# Minibinder mutations against a bacterial 3-keto-disaccharide hydrolase domain-containing protein

This site asks a binder to cover nonpolar side chains spread across beta strands while accommodating the charged residues and exposed backbone around them. It belongs to a bacterial 3-keto-disaccharide hydrolase domain-containing protein, and the binder is an 86-residue miniprotein. Every structure and every statement about binding here comes from computation, not measurement.

Target sequence: MHLPLALLAFPLLAAAAQEEAARPVRVRTGATGLALLVPAPQETQGLRPLFNGEDLSGWVQKNGTADYRVEDDCVVGTTAEGSPNSFLCTDRDYGDFLLMFQVKVDPRLNSGVQIRSLSTPDYRDGRVHGYQVEIDSDGDSGYVYDESRRGWLSTERTNQVERGAFRPGEWNSYVVVCEGDHIRTFVNGYPVADLTDGMTAEGFIGLQVHSFDGESPAEVRWKNLFIKELD

Starting binder: DDEDVEFQMEMPPITPEPLDDLLQGVKEIIKALDKPEQLTDEQLDLIIEEVRKLAEELGGNAKVKFGDNKAVVEFASGEFVEVIGE

Predicted structure:
Amino acid sequence: MHLPLALLAFPLLAAAAQEEAARPVRVRTGATGLALLVPAPQETQGLRPLFNGEDLSGWVQKNGTADYRVEDDCVVGTTAEGSPNSFLCTDRDYGDFLLMFQVKVDPRLNSGVQIRSLSTPDYRDGRVHGYQVEIDSDGDSGYVYDESRRGWLSTERTNQVERGAFRPGEWNSYVVVCEGDHIRTFVNGYPVADLTDGMTAEGFIGLQVHSFDGESPAEVRWKNLFIKELD
Amino acid sequence: DDEDVEFQMEMPPITPEPLDDLLQGVKEIIKALDKPEQLTDEQLDLIIEEVRKLAEELGGNAKVKFGDNKAVVEFASGEFVEVIGE
């Protein structure tokens, strides 16, 4: 027995949706909303926690001396005086994926999430390099910067704070989609970066605490990190 | 539930142009999550149009939730658009 239901006003859509092998679905709206009967999407099978909420198992710090800890189900990064850029990196690589996370950053602090990134002894003494999705309160959030490599890959950028896509000092939700050479980013649902670049097809994911020389330490927090690997 | 994913996208109650950009982003995110593909483009467009109607009426933030054989776009008011597999 199904809960509240279904308006049968759309037989054409139901017929069109009855193509081969589709799972049955039901679309519902709120208590007084219109219900539509359509074939089901597959649920979010394969969407898994990237961070366990308890400790930093599966993560390795590289390059800098920022403090990374777990607090209130968040990864918390705090700047360290005199540190170069620090990265907390997954201990395995990812190629094609959908990545989701929420981030809250001190507006004074630049941050970012590395995707498909590398750290090898023969590249600038293990310096982390590769695609970075920017976390930036000055307007560049969501755009792609090729960290320690080519610089900006997003060559035309609009101010995402002025747009209202990124909200300084608040929790912001990011989605990053990598499918072959196609990289897309979304900040609070708004499309930001959309580029094709094939230089590095897989690598780790890393959480950046930028070098910082402000009067007092700055923090960045990540929570609800999830990943779905795509074929 | 450990299979539930809470991912919040904020949909501000503002001019039509920013809403169109947001809805395009929501559409692309749902389509990327719908792998292997079970939704037709027409079904996805209907879902997005229901989300648009609620966003225009209610404003405010929305959450996209996944798990338990369903996907839900839920507004701060408690109104929602839900797609359930059977």

Each mutant is made from the incumbent, the best design so far, and compared with it.

## 1. Ala71 to Val, Phe80 to Val

Changing Ala71 to Val and Phe80 to Val leaves computed binding about the same. In the starting binder, Ala71 of strand 3 makes a backbone hydrogen bond to target Glu43, while Phe80 of strand 4 lies against target Arg28 and pairs backbones with Gly30. The valines lose these contacts and the binder shifts, so the contacts appear dispensable. The starting design remains the incumbent.

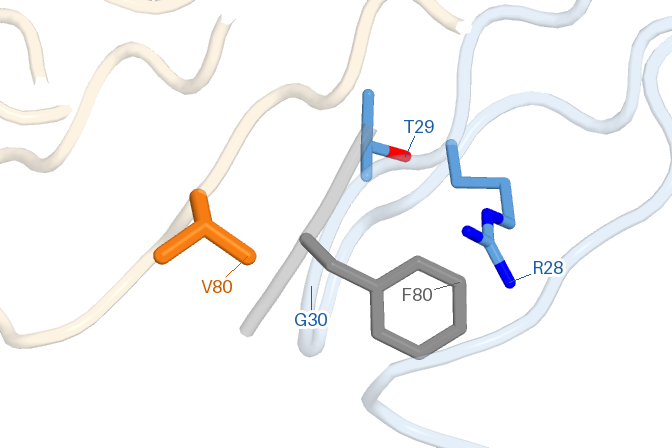
Phe80 to Val near target Arg28, Thr29 and Gly30, with the old side chain gray, the new one orange and target residues blue. Here and below, any dashes link polar atoms that lie close in one sampled model; a bond that most other predictions lack is treated as absent in the text.

## 2. Leu22 to Asn, Ala71 to Gly

With Leu22 to Asn and Ala71 to Gly, computed binding goes down sharply. Leu22, in binder helix 1, normally covers target Gly189 and Tyr190, and Ala71 bonds to target Glu43; the mutant cannot be placed reliably. A polar amide may suit the leucine's patch poorly, and glycine may loosen strand 3, but the effects are not separated. Neither mutation is kept.

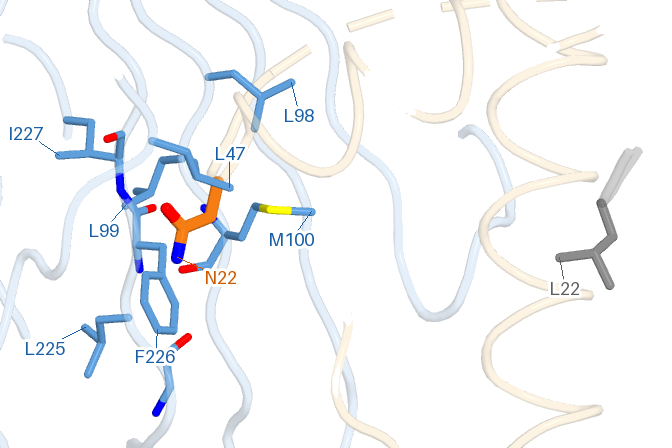
Leu22 to Asn, overlaid on the incumbent's pose, with target residues including Leu98, Met100 and Phe226.

## 3. Met9 to Thr, Ile29 to Lys

Met9 to Thr together with Ile29 to Lys sends computed binding far down, and both are dropped. In the incumbent, Met9 of strand 1 rests on target Asn188 and Gly189, and Ile29 of helix 1 on target Val175 and Phe186. No trustworthy complex emerges for the mutant. Burying lysine's charge on a hydrophobic surface is a plausible cost, as is threonine's shorter reach.

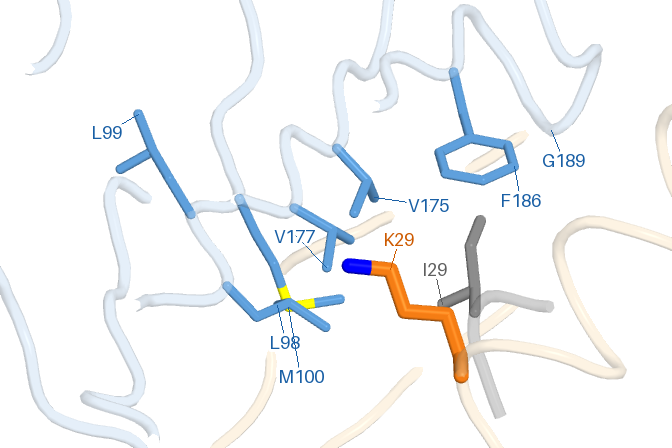
Ile29 to Lys, overlaid on the incumbent's pose, with target Val175, Val177 and Phe186 among the residues shown.

## 4. Glu28 to His, Lys35 to Arg

This mutant carries Glu28 to His and Lys35 to Arg, and its computed binding falls steeply. Both original helix 1 residues form salt bridges, Glu28 with target Arg184 and Lys35 with target Glu179. The mutant's placement is uncertain. Histidine removes a charge whereas arginine keeps one, making position 28 the likelier cause, though arginine's bulk could matter too. The incumbent stands.

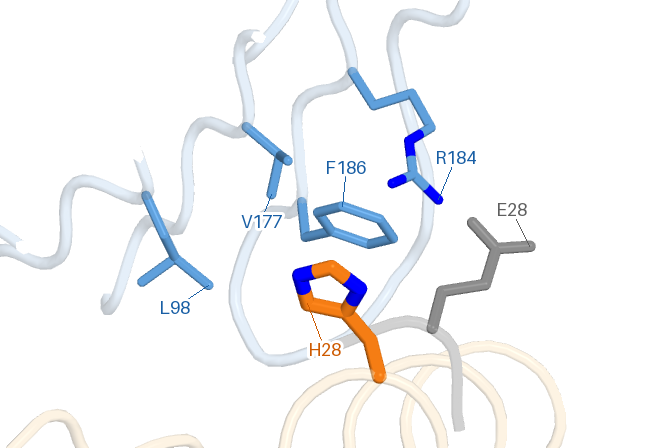
Glu28 to His, overlaid on the incumbent's pose, with target Leu98, Val177, Arg184 and Phe186.

## 5. Gln8 to Asp

Gln8 to Asp makes no real difference to computed binding. The backbone hydrogen bond from binder Gln8 to target Ser173 disappears, and the aspartate finds no lasting partner. As the binder shifts, its Leu39 meets target Val25 and its Phe66 meets target Met100, perhaps offsetting the loss. The mutation is not kept.

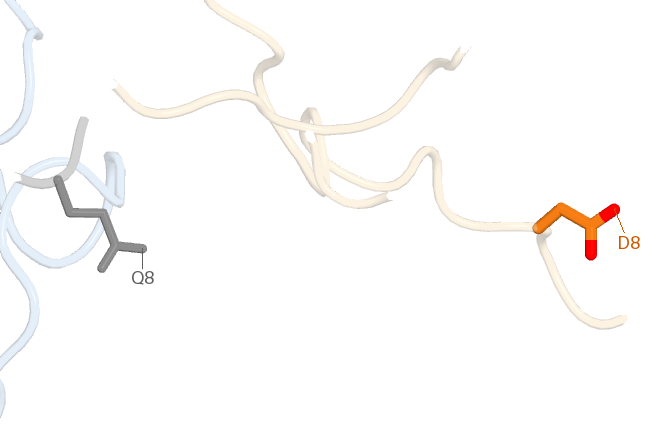
Gln8 to Asp, with the old binder overlaid on the new pose and no target residue near enough to draw.

## 6. Pro18 to Asn

On changing Pro18 to Asn, computed binding goes up by a wide margin. The proline, in binder helix 1, only leans against target Tyr190; asparagine keeps that contact and adds a hydrogen bond to the tyrosine, which proline's side chain cannot make. The binder also resettles, its Phe7 leaving target Val175 and reaching Gln102 and Asn224. The gain may reflect both the new bond and this adjustment. The mutant becomes the incumbent.

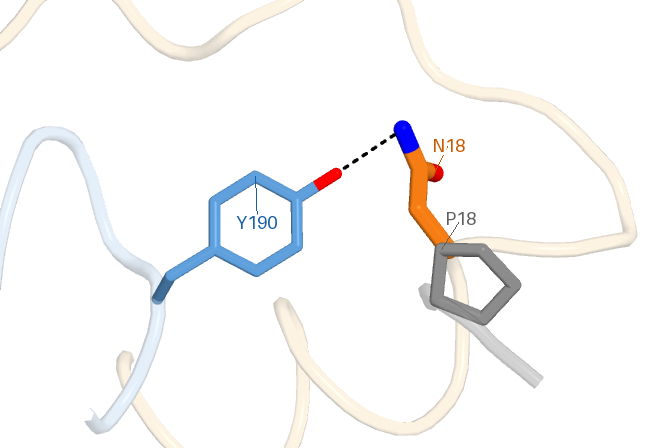
Pro18 to Asn beside target Tyr190.

## 7. Leu22 to Val, Ala32 to Gln

Pairing Leu22 to Val with Ala32 to Gln lowers computed binding greatly. The shorter valine still reaches target Tyr190 but loses Gly189. Glutamine adds target Leu98 to alanine's contact with Val177, yet the binder moves and its Ile29 comes off target Phe186. Shrinking one side chain and enlarging another may seat helix 1 poorly. Both mutations are discarded.

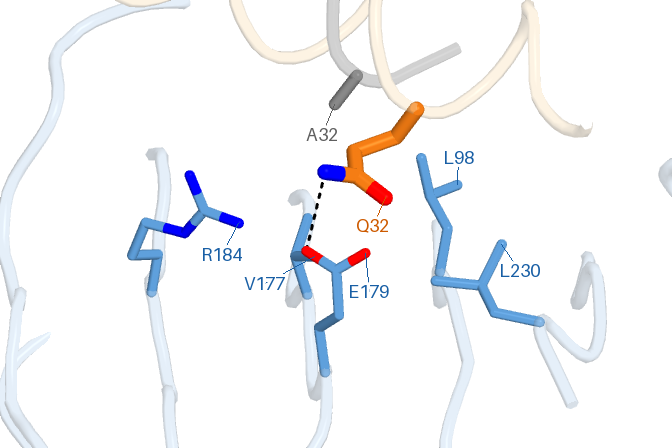
Ala32 to Gln among target Leu98, Val177, Glu179, Arg184 and Leu230.

## 8. Glu50 to Lys

After Glu50 to Lys, computed binding holds level. The glutamate, in binder helix 2, has no consistent contact with the target, whereas lysine lies against target Val27, presumably through its methylene groups. Neither that contact nor the reversed charge seems to count for much, and the incumbent keeps Glu50.

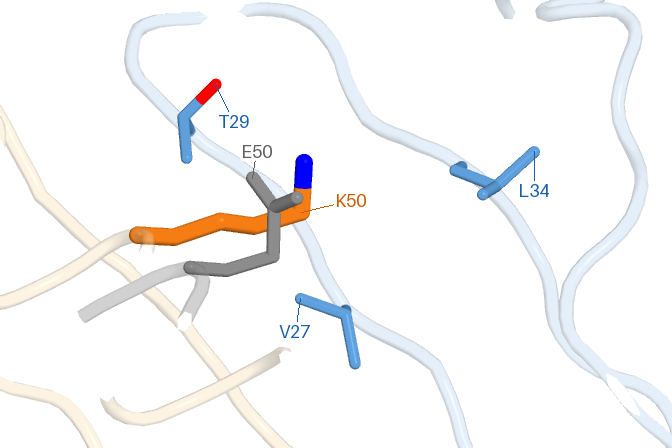
Glu50 to Lys near target Val27, Thr29 and Leu34.

## 9. Phe66 to Ile

Phe66 to Ile leaves computed binding essentially unchanged and is not adopted. From binder strand 2, either side chain touches target Met100, suggesting that this nonpolar contact does not need an aromatic ring. Elsewhere, binder Glu6 takes over from Val5 against target Leu47 and Phe226.

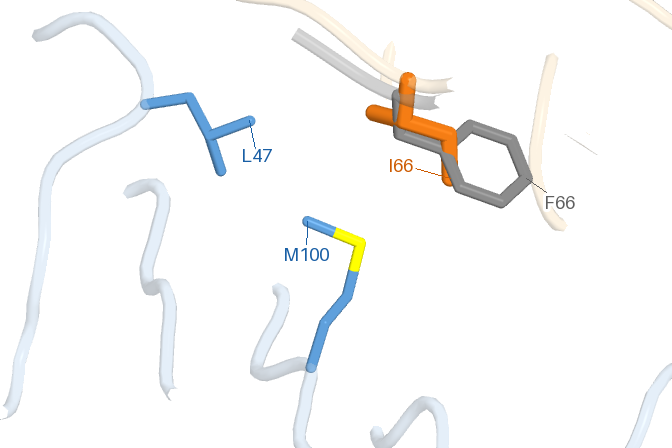
Phe66 to Ile near target Leu47 and Met100.

## 10. Phe7 to Asp, Glu28 to Asp

With Phe7 to Asp and Glu28 to Asp, computed binding drops a long way. Binder Phe7 spreads over a broad target patch including Met100, Phe101, Gln102 and Phe226, while binder Glu28 pairs with target Arg184. The mutant has no dependable docking position. Trading a large ring for a small charged group is probably more damaging than shortening an acid, although this pair cannot establish that. The incumbent stays.

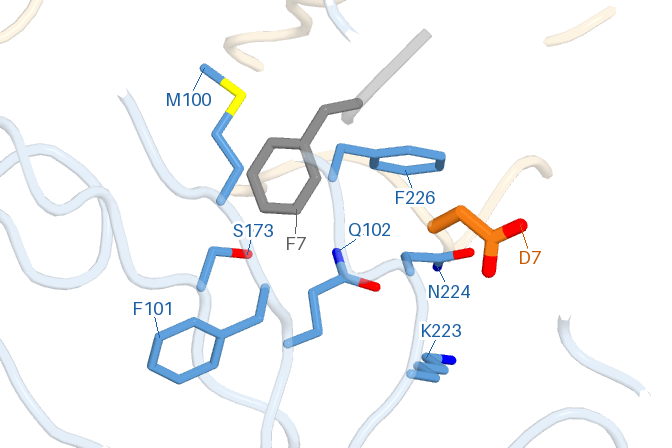
Phe7 to Asp, overlaid on the incumbent's pose, with target residues including Met100, Phe101, Gln102 and Phe226.

## 11. Glu6 to Lys, Phe80 to Lys

Combining Glu6 to Lys and Phe80 to Lys raises computed binding. Binder Glu6 only grazes target Phe226, but Lys6 lies along target Leu47 and Phe226, replacing binder Val5 there, and hydrogen-bonds to the Leu47 backbone. A long hydrocarbon stem ending in an amine suits both roles.

Binder Lys80 gives up the phenylalanine's close contact with target Thr29 and Gly30, and in the shifted complex binder Ile84 and Glu86 pair backbones with target Val38. Neither lysine can be credited alone, and both enter the incumbent.

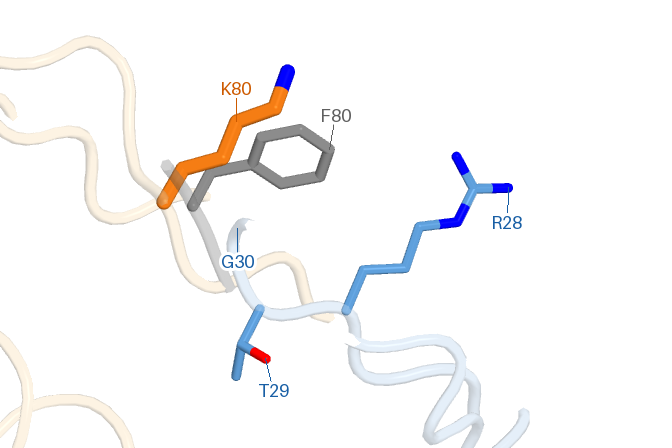
Phe80 to Lys near target Arg28, Thr29 and Gly30.

## 12. Phe66 to Leu, Ile84 to Asp

Phe66 to Leu plus Ile84 to Asp brings a large fall in computed binding, so neither is retained. Leucine preserves the contact with target Met100. Binder Asp84 switches backbone partners from target Val38 to Arg26, with which it also forms a salt bridge, and binder Glu86 loses its bond to target Val38. Since position 66 tolerates isoleucine, suspicion falls on aspartate, a poor strand former that may unsettle strand 4 despite the new charge pair.

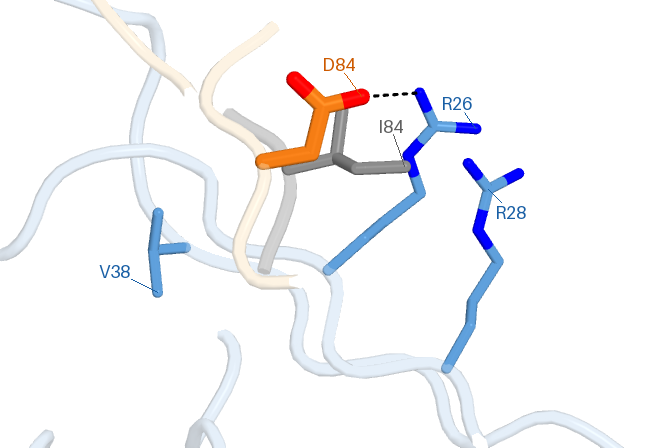
Ile84 to Asp near target Arg26, Arg28 and Val38.

## 13. Leu22 to Val

When Leu22 to Val is made alone, computed binding goes down. Leucine covers target Gly189 and Tyr190, whereas valine merely brushes Gly189, apparently lacking the reach to fill the space. Binder Met11 gains contact with that glycine, but not enough to compensate, and Leu22 stays. The loss is smaller than in mutant 7, hinting that Gln32 adds a cost there, although the incumbents differ.

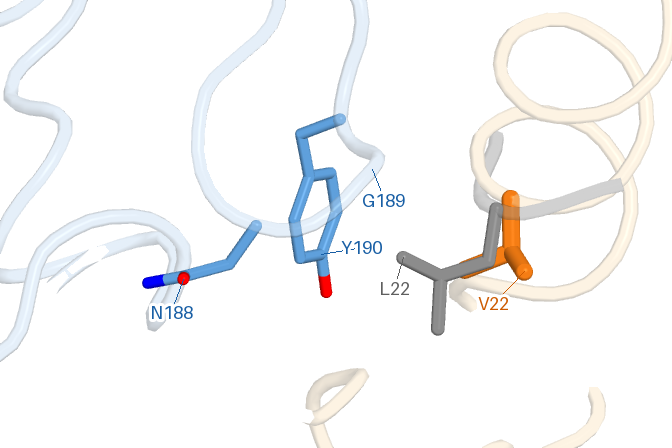
Leu22 to Val beside target Asn188, Gly189 and Tyr190.

## 14. Asp34 to Leu, Glu37 to Tyr

With Asp34 to Leu and Glu37 to Tyr, computed binding goes up. Neither acid, at the end of binder helix 1, engages the target consistently. Tyrosine now settles against target Val25, Val38 and Pro41, and leucine lightly touches Val25. Covering this nonpolar patch probably helps, though the mutations are not tested separately. Binder Leu39 also reaches target Leu36, and binder Glu50 hydrogen-bonds to target Thr29. This mutant takes over as incumbent.

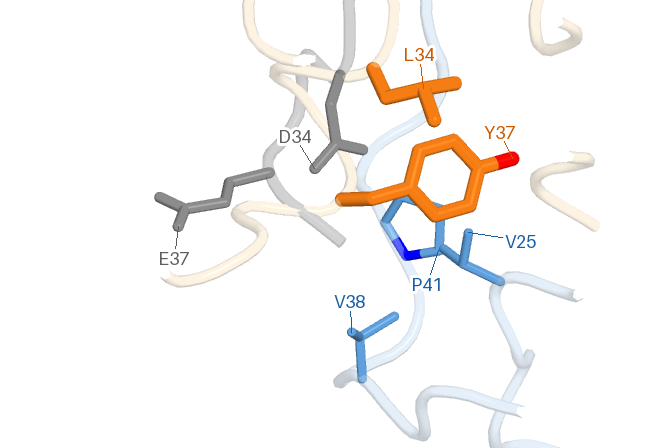
Glu37 to Tyr and Asp34 to Leu with target Val25, Val38 and Pro41.

## 15. Glu10 to Lys, Glu86 to Pro

Glu10 to Lys and Glu86 to Pro together leave computed binding about where it is. Binder position 10 stays at the fringe of the interface. At the binder's C-terminus, proline gives up a backbone bond to target Pro24 and a salt bridge with Arg26, resting instead on Arg23 and Pro24. New contacts, including a hydrogen bond from binder Gln43 to the backbone of target Leu37, may balance this. The incumbent is unchanged.

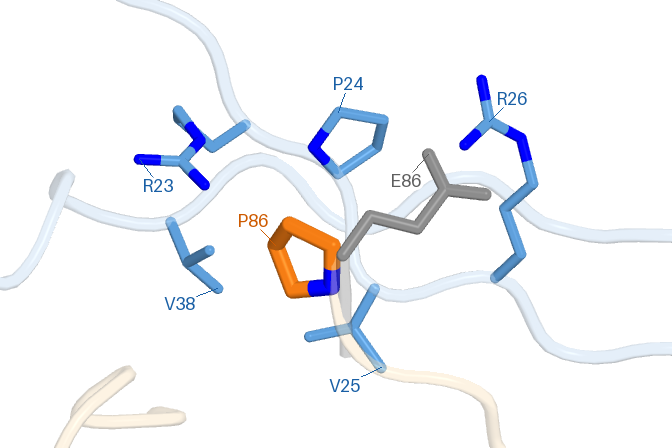
Glu86 to Pro near target Arg23, Pro24, Val25, Arg26 and Val38.

## 16. Met11 to Leu, Glu28 to Asp

For Met11 to Leu with Glu28 to Asp, computed binding is steady, and neither is carried forward. Binder position 11 only skims the target either way. Asp28 keeps the glutamate's salt bridge with target Arg184 and its contact with Phe186, so charge seems to matter more than length. That strengthens the case against Phe7 to Asp in mutant 10.

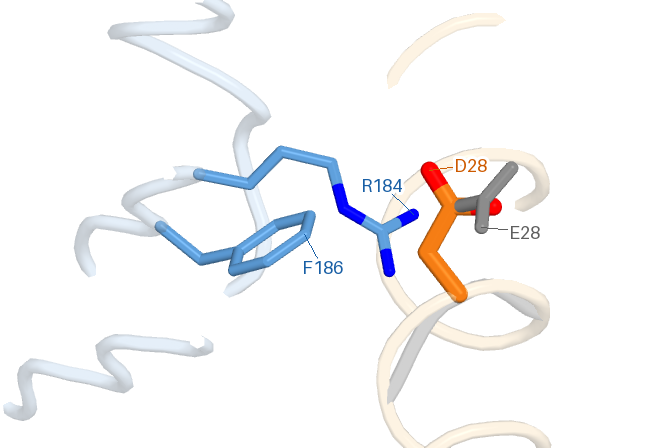
Glu28 to Asp beside target Arg184 and Phe186.

## 17. Phe66 to Val, Glu82 to Asp

Phe66 to Val combined with Glu82 to Asp has no clear effect on computed binding. Even valine reaches target Met100, and aspartate keeps the backbone pairing with target Arg28 while adding a salt bridge to it. Any benefit may be cancelled as binder Ile29 leaves target Phe186 and binder Leu39 leaves target Leu36. The incumbent remains.

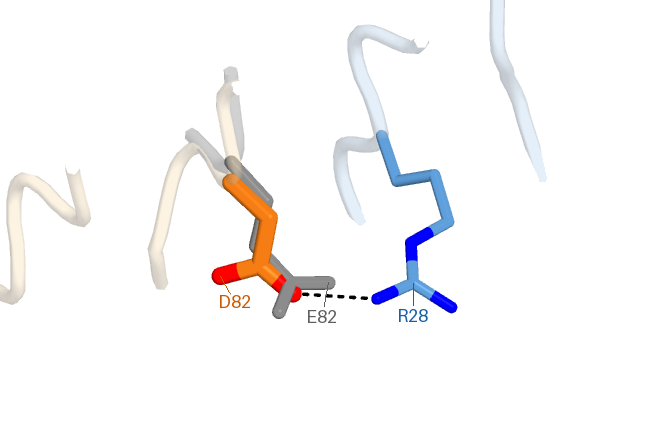
Glu82 to Asp beside target Arg28.

## 18. Ile29 to Met, Pro36 to Tyr

The mutant with Ile29 to Met and Pro36 to Tyr roughly matches the incumbent in computed binding and does not replace it. Methionine preserves the hydrophobic contact with target Val175 and Phe186. Tyrosine trades proline's contact with target Thr44 for Lys228 and Leu230, and hydrogen-bonds to the target backbone at Leu230 and Asp231. The contacts do not explain why this brings no gain.

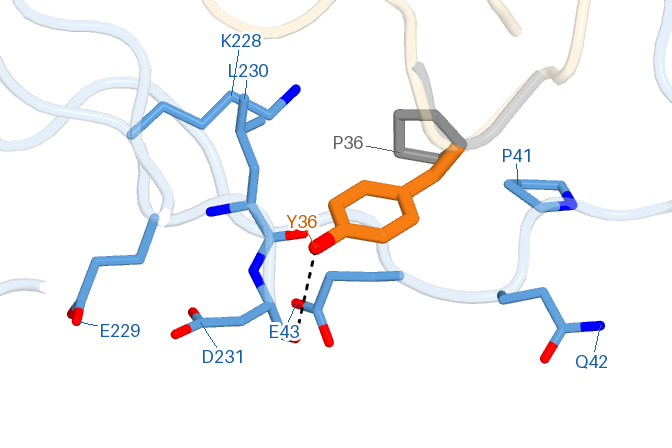
Pro36 to Tyr with target residues including Lys228, Leu230 and Asp231.

## What this target wants from a binder

The best design is mutant 14, whose computed binding is far above the start's. It carries Glu6 to Lys, Pro18 to Asn, Asp34 to Leu, Glu37 to Tyr and Phe80 to Lys.

Final binder: DDEDVKFQMEMPPITPENLDDLLQGVKEIIKALLKPYQLTDEQLDLIIEEVRKLAEELGGNAKVKFGDNKAVVEFASGEKVEVIGE

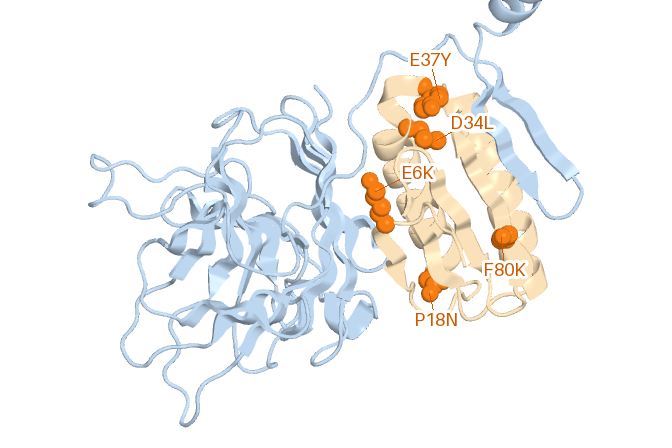
The whole final complex, with the target pale blue, the binder pale orange and side chains that differ from the start as orange spheres.

The predictions favor a binder whose helix 1 matches the target's chemistry along its length. Asn18 hydrogen-bonds to target Tyr190, the only gain traced to a single mutation, and Leu22 covers target Gly189 and Tyr190. Binder position 28 suits either acid opposite target Arg184, and position 29 suits isoleucine or methionine over target Val175 and Phe186. Further along the helix, a small Ala32 sits on target Val177, Lys35 pairs with target Glu179, and Leu34 with Tyr37 outperforms acids near target Val25.

In binder strand 1, the favored design keeps aromatic Phe7 and nonpolar Met9, with Lys6 reaching target Leu47 and Phe226. Strand 4 and the C-terminus pair backbones with target Pro24, Arg26 and Arg28, where strand-forming isoleucine seems suited to binder position 84. Binder positions 8, 50, 66 and 80 are more forgiving.

The predictions argue against shortening binder Leu22 and, less certainly because the mutations come in pairs, against charge at positions 7, 29 or 84, bulk at 32, or losing the acid at 28. Extra salt bridges and hydrogen bonds at the margins do not reliably raise computed binding.